# Reshaping a minibinder against a Yersinia chromosome segregation ATPase

The target is a chromosome segregation ATPase from Yersinia enterocolitica, or possibly one domain of it.

Target sequence: MNGHNKVQDMLSDLQGRYTKLLSDFEKLKEYQYQINLLEKKAHQDHAARETLLRLDAAFPNGLKHEKIKLMGGISQMKMQFKQLETQIKNI

Starting minibinder, 73 residues: SESLEGLSPEEKAEVLERRANKRGAAKLRKQNKKTDKMIAKLKKMPPSKATAKTIAFLRKIQKLQRKIIKLLQ

Predicted starting complex, target first:
Amino acid sequence: MNGHNKVQDMLSDLQGRYTKLLSDFEKLKEYQYQINLLEKKAHQDHAARETLLRLDAAFPNGLKHEKIKLMGGISQMKMQFKQLETQIKNI
Amino acid sequence: SESLEGLSPEEKAEVLERRANKRGAAKLRKQNKKTDKMIAKLKKMPPSKATAKTIAFLRKIQKLQRKIIKLLQ
């Protein structure tokens, strides 16, 4: 496989990881927004309390765990980014 | 030494989370600076579709990382 194909393969892989990271970020942003909104209401609003319980079931390890997953995806992209940087410097 | 002294468990957890967020944000800022250098190198090359796609993709990554930095604050 020549150098053009290797760079294109690396970009394709990074594109996939970017799409996953963006999805994880959007889910985390929505989760954080909903928790902040609903925790203020949950003491007095049964629908808010029920929604918060469903969010807790969907994210059983909480907001901190989801942040850790996001940073893990960033670390994986950083490793591939360094590989891409090396290939570009050799051009 | 005194930064965590006398704090409740809940207060310690908040301080540690803020520190972790600051470290993550700093890593992303450094990554964006390295990306600026990579883009600059690519702009010195003769124009091509492959180079333009690479620059556009690198800028998408920088934008996402800036959004993540805001989330970590």

The site spans two helical stretches of the target. Binder helix 1 runs along target Lys67, Ile74, Phe81 and Ile88, while helix 2 covers target Leu11, Tyr18, Leu22 and Phe25. All structures and binding outcomes here are computed, and none has been measured. Each variant is compared with the parent sequence, the best design up to that point.

## 1. Gln31Lys/Lys41Tyr

The predicted consequence of Gln31Lys/Lys41Tyr is weakened binding. In the parent sequence, Gln31 rests on target Phe81, and Lys41 hydrogen-bonds to the target backbone at Ile88 and Lys89. The variant cannot be placed reliably, so its contacts offer no explanation, and it is dropped.

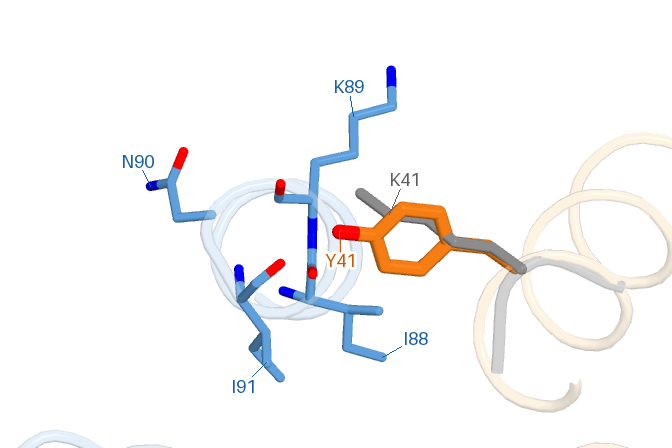
Lys41Tyr overlaid on the parent pose, with the old side chain gray, the new one orange and target Ile88, Lys89, Asn90 and Ile91 blue. Only one of the repeated predictions is pictured each time, with dashes for its possible hydrogen bonds; the text goes by what most predictions agree on, which may be fewer bonds.

## 2. Lys34Ile/Leu64Tyr

For Lys34Ile/Leu64Tyr, the computed binding verdict is favorable. Binder position 34, previously without a steady partner, now meets target Phe81 and Glu85. Tyr64 keeps leucine's contacts with target Tyr18 and Leu22, leaves Leu21 and Phe25, and hydrogen-bonds to Thr19. The binder shifts, adding hydrogen bonds from its Lys27 and Gln31 to target Ser75 and Tyr18, respectively. Both mutations are carried forward.

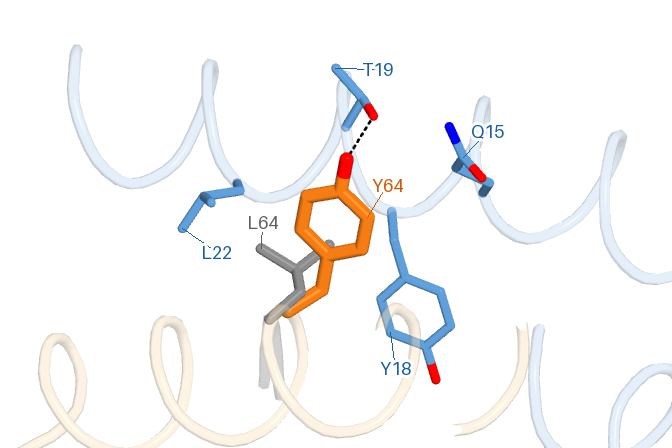
Leu64Tyr near target Gln15, Tyr18, Thr19 and Leu22, with the old binder overlaid on the new pose.

## 3. Tyr64Leu

In this binder, the reversion Tyr64Leu is predicted to reduce binding. Leucine returns to target Leu21 and Phe25, the pose moves, and the hydrogen bonds to target Thr19, Ser75 and Tyr18 disappear. Undoing half of a pair isolates its effect: Tyr64 matters even with Ile34 present, and it stays.

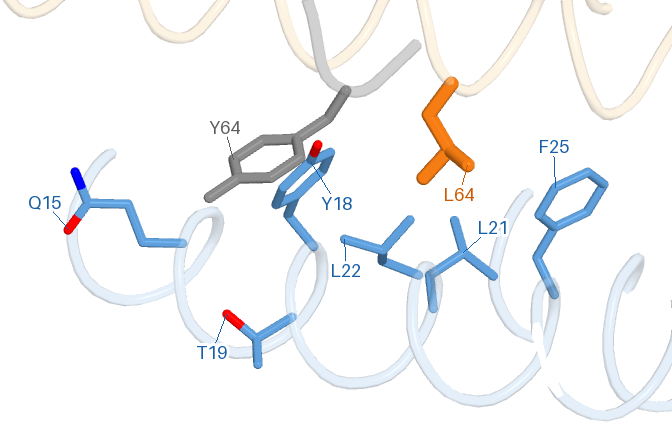
Tyr64Leu among target Tyr18, Thr19, Leu21, Leu22 and Phe25.

## 4. Ala50Met/Tyr64Phe

With Ala50Met/Tyr64Phe introduced, modelled affinity falls sharply. Met50 adds target Val7 to alanine's contact with His4. Phe64, lacking the hydroxyl, loses the bond to target Thr19 and reaches Leu21, Phe25 and Ile74 as the binder shifts. The resemblance to leucine suggests that tyrosine helps set the pose, though Met50 may share the blame. Neither mutation is kept.

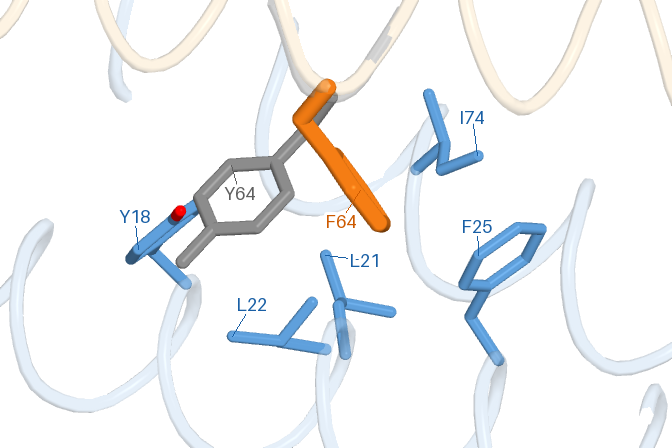
Tyr64Phe near target Tyr18, Leu21, Leu22, Phe25 and Ile74, with the old binder overlaid on the new pose.

## 5. Ile34Phe

With Ile34Phe, predicted binding comes out far weaker than for the parent sequence. Both side chains lie against target Phe81 and Glu85, so the contacts do not explain the loss. Ile34 stays.

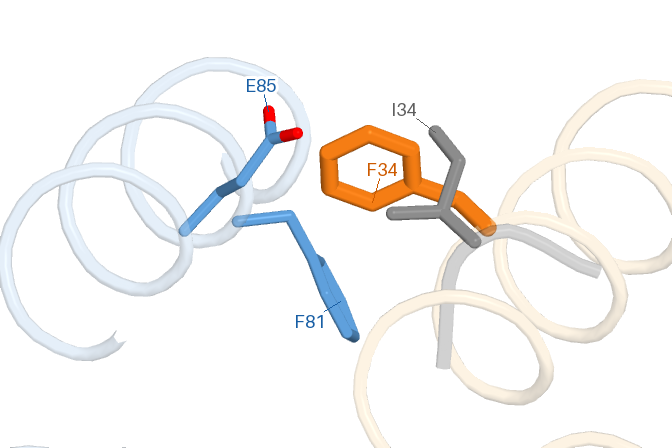
Ile34Phe beside target Phe81 and Glu85.

## 6. Ala13Glu/Lys41Arg

The expected consequence of Ala13Glu/Lys41Arg is strengthened binding. Ala13 only grazes target Lys64, whereas the longer, negatively charged glutamate forms a salt bridge with it. Arg41 retains lysine's contacts with target Ile88 and Lys89, and binder Phe57 picks up target Ser12. The charge pair is a plausible cause, but neither mutation is tested alone. Both join the parent sequence.

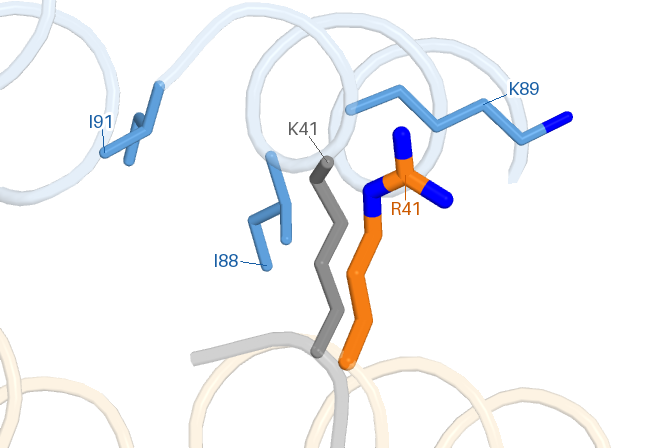
Lys41Arg beside target Ile88, Lys89 and Ile91.

## 7. Ile61Val/Tyr64Ile

For Ile61Val/Tyr64Ile, the predicted verdict is unfavorable. The shorter Val61 keeps target Tyr18 but trades Leu14 for Gln15. Ile64 still meets target Tyr18 and Leu22, yet cannot hydrogen-bond to Thr19. Either smaller side chain may fill the interface less well, and the parent sequence stands.

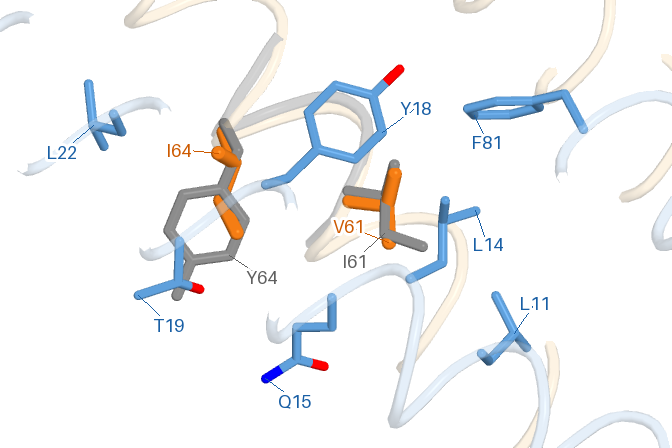
Ile61Val/Tyr64Ile with target Leu14, Gln15, Tyr18, Thr19 and Leu22.

## 8. Thr35Phe/Ile61Met

In this binder, Thr35Phe/Ile61Met greatly reduces computed binding. Phe35 covers target Phe81 and Leu84, where threonine only brushes Phe81, and Met61 adds target Gln15. However, binder Met38 loses target Phe81, and binder Gln31 loses its hydrogen bond to target Tyr18. New bulk may be displacing useful neighbors. The pair is discarded.

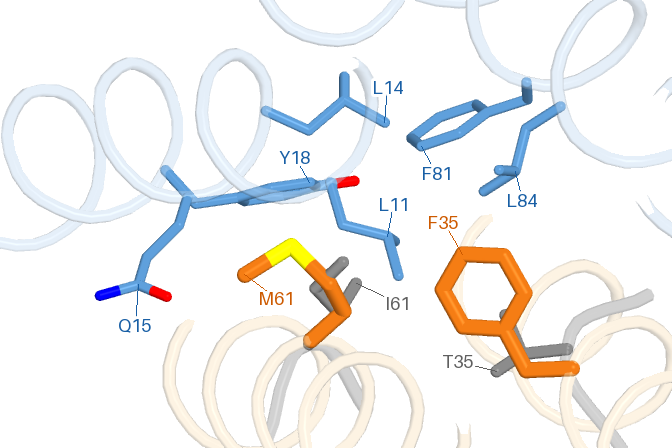
Thr35Phe/Ile61Met with target Leu14, Gln15, Tyr18, Phe81 and Leu84.

## 9. Ala20Leu

With Ala20Leu introduced, predicted affinity rises. Alanine scarcely reaches target Met71, while leucine lies against both Met71 and Lys67, probably burying more nonpolar surface. Binder Tyr64 loses its hydrogen bond to target Thr19, so that bond may not be all that tyrosine offers. Leu20 is carried forward.

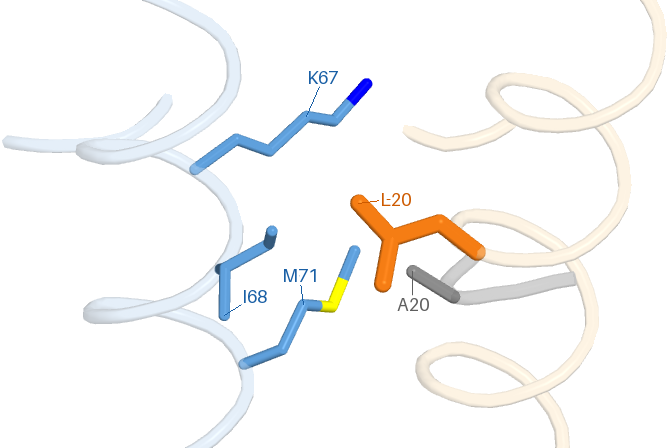
Ala20Leu beside target Lys67, Ile68 and Met71.

## 10. Ile34Phe/Leu71Glu

With Ile34Phe/Leu71Glu, modelled binding comes out about equal to that of the parent sequence. Phe34 touches target Phe81 and Glu85, where Ile34 now touches only Phe81. Glu71 exchanges leucine's contact with target Phe25 for a salt bridge to Lys29, but sits near the like-charged Glu26. It may offset the earlier cost of Phe34, although the background has also changed. Neither is adopted.

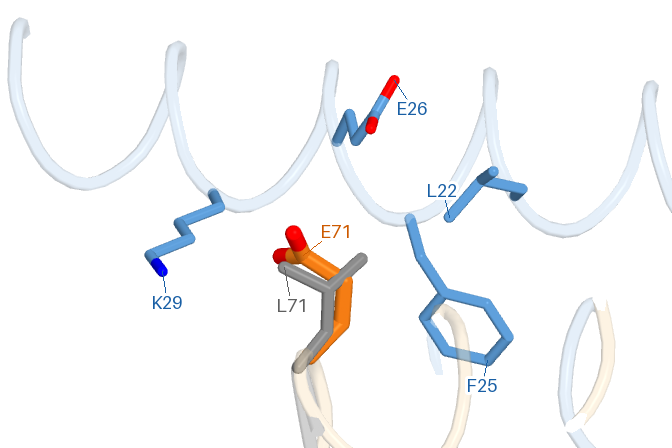
Leu71Glu among target Leu22, Phe25, Glu26 and Lys29.

## 11. Asn21Leu/Lys27Arg

The computed consequence of Asn21Leu/Lys27Arg is weakened binding. Leu21 touches target Met71 at the cost of asparagine's hydrogen bond to Lys67. Arg27 replaces a hydrogen bond to target Ser75 with packing against Ile74, Ser75 and the positively charged Lys78. Lost polar pairing and charge repulsion could both contribute, and the variant is set aside.

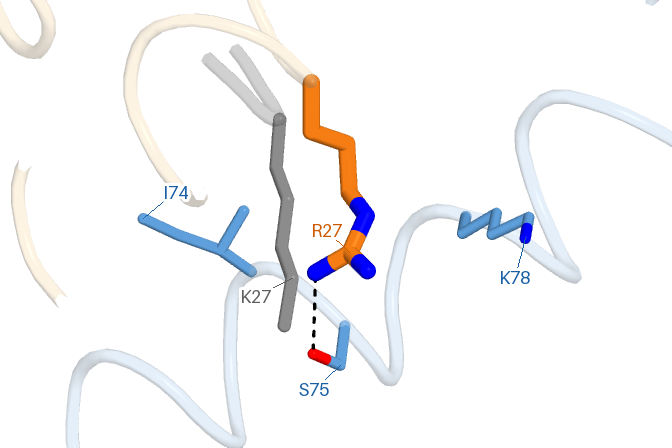
Lys27Arg beside target Ile74, Ser75 and Lys78.

## 12. Leu20Tyr/Tyr64Phe

For Leu20Tyr/Tyr64Phe, the modelled verdict is strongly unfavorable. Tyr20 leaves target Lys67 and Met71 for Ile68, while Phe64 leaves target Gln15 and Thr19 for Leu21 and Phe25. The binder moves, breaking the salt bridge from its Glu17 to target Lys67. Phe64 again accompanies a shifted pose, though its effect is not isolated. Both mutations are dropped.

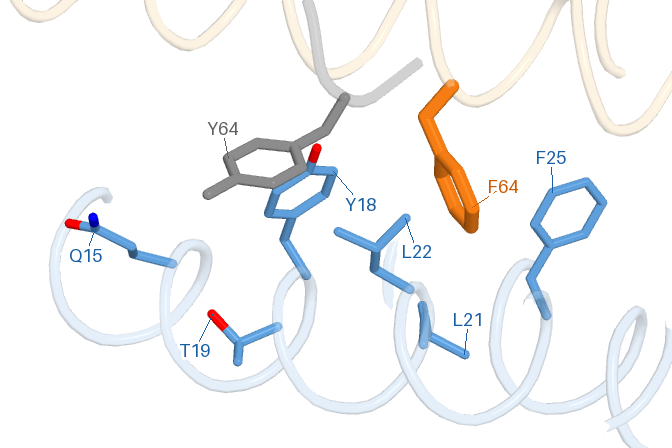
Tyr64Phe among target Gln15, Tyr18, Thr19, Leu21, Leu22 and Phe25.

## 13. Phe57Tyr

In this binder, Phe57Tyr leaves predicted binding essentially unaltered. Either ring lies against target Leu11, Ser12 and Gln15. Hydrogen bonds appear from the binder's Ala50 backbone to target Gln8 and from its Thr51 to target His4, without evident benefit. The parent sequence is retained.

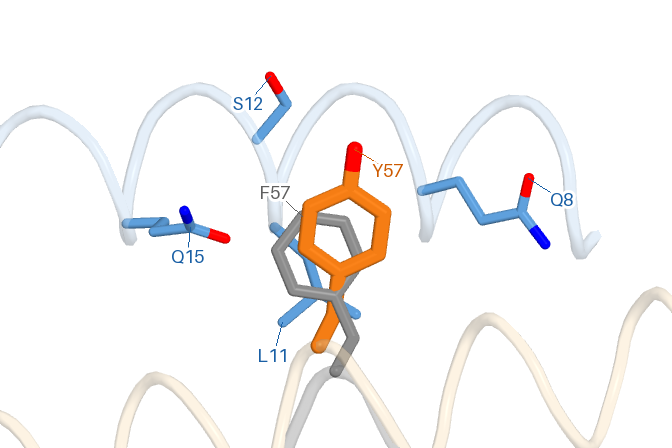
Phe57Tyr beside target Gln8, Leu11, Ser12 and Gln15.

## 14. Leu58His/Lys60His

With Leu58His/Lys60His introduced, expected affinity falls steeply. In the parent sequence, Leu58 contacts target Leu11 and Lys60 contacts target Gln15. No dependable arrangement emerges for the variant, which is rejected. A polar ring may substitute poorly for leucine, but there are no contacts to confirm this.

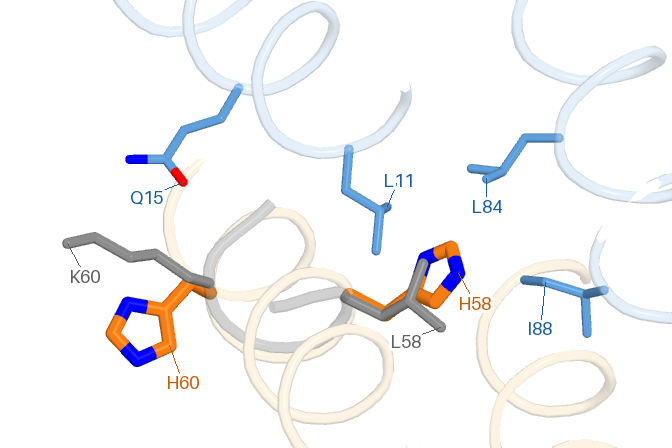
Leu58His/Lys60His overlaid on the parent pose, near target Leu11, Gln15, Leu84 and Ile88.

## 15. Leu20Ile/Lys53Ala

With Leu20Ile/Lys53Ala, computed binding comes out roughly level with the parent sequence. Ile20 adds target Lys64 and Ile68 to leucine's partners, while Ala53 nearly loses lysine's contact with target Gln8. The effects may cancel, or both may be small. Neither is carried forward.

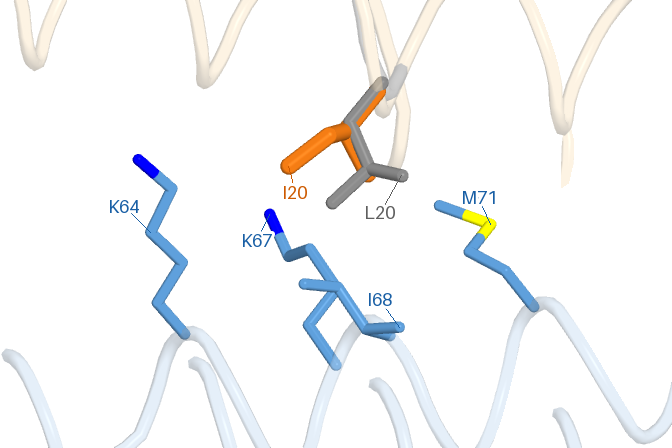
Leu20Ile among target Lys64, Lys67, Ile68 and Met71.

## 16. Phe57Gln

The predicted consequence of Phe57Gln is strengthened binding. Glutamine gives up target Ser12 and Gln15, keeps Leu11, and lies against Gln8, hydrogen-bonding to its backbone. Binder Ala50 and Thr51 gain the same bonds as with the neutral Phe57Tyr, which points to glutamine's own amide as the likelier source of improvement. Gln57 is kept.

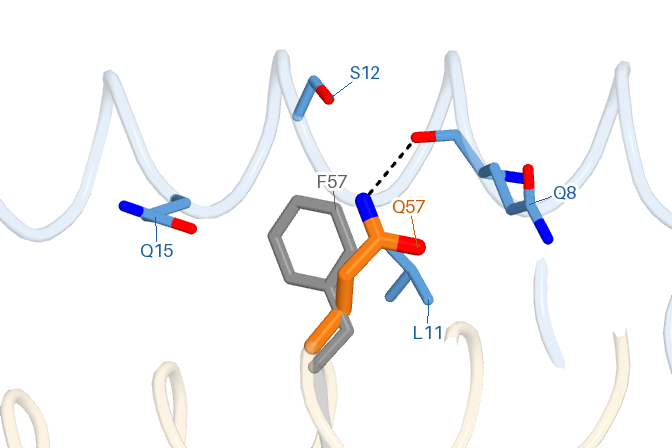
Phe57Gln beside target Gln8, Leu11, Ser12 and Gln15.

## The resulting design

Variant 16 is the best overall. It carries Ala13Glu/Ala20Leu/Lys34Ile/Lys41Arg/Phe57Gln/Leu64Tyr, has a confidently modelled interface, and is predicted to bind far better than the starting design.

Final sequence: SESLEGLSPEEKEEVLERRLNKRGAAKLRKQNKITDKMIARLKKMPPSKATAKTIAQLRKIQKYQRKIIKLLQ

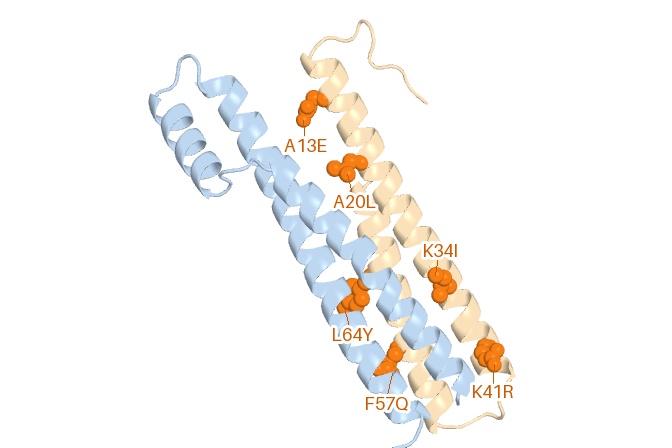
The final complex, with the target pale blue, the binder pale orange and side chains that differ from the start as orange spheres.

## What this target wants from a binder

Along binder helix 1, the predictions favor acidic residues at 13 and 17, facing target Lys64 and Lys67, and a branched aliphatic residue at 20 against Met71. Hydrogen-bonding side chains at binder 21, 27 and 31 pair with target Lys67, Ser75 and Tyr18. Binder Ile34, Met38 and Leu42 cover the target's nonpolar strip from Phe81 to Ile88, with a long basic residue at binder 41 alongside.

On helix 2, they favor glutamine over an aromatic ring at 57, and tyrosine at 64. Aliphatic residues at binder 58, 61 and 68 cover the target surface from Leu11 to Phe25.

The predictions disfavor leucine at binder 64 and, as a lone mutation, phenylalanine at 34. Paired mutations argue less certainly against phenylalanine or isoleucine at 64, aromatic bulk at 20 or 35, histidines at 58 and 60, and replacing Ile61 or the polar residues at 21, 27 and 31. Extra contacts alone are a poor guide, since several variants gain them and still lose predicted affinity.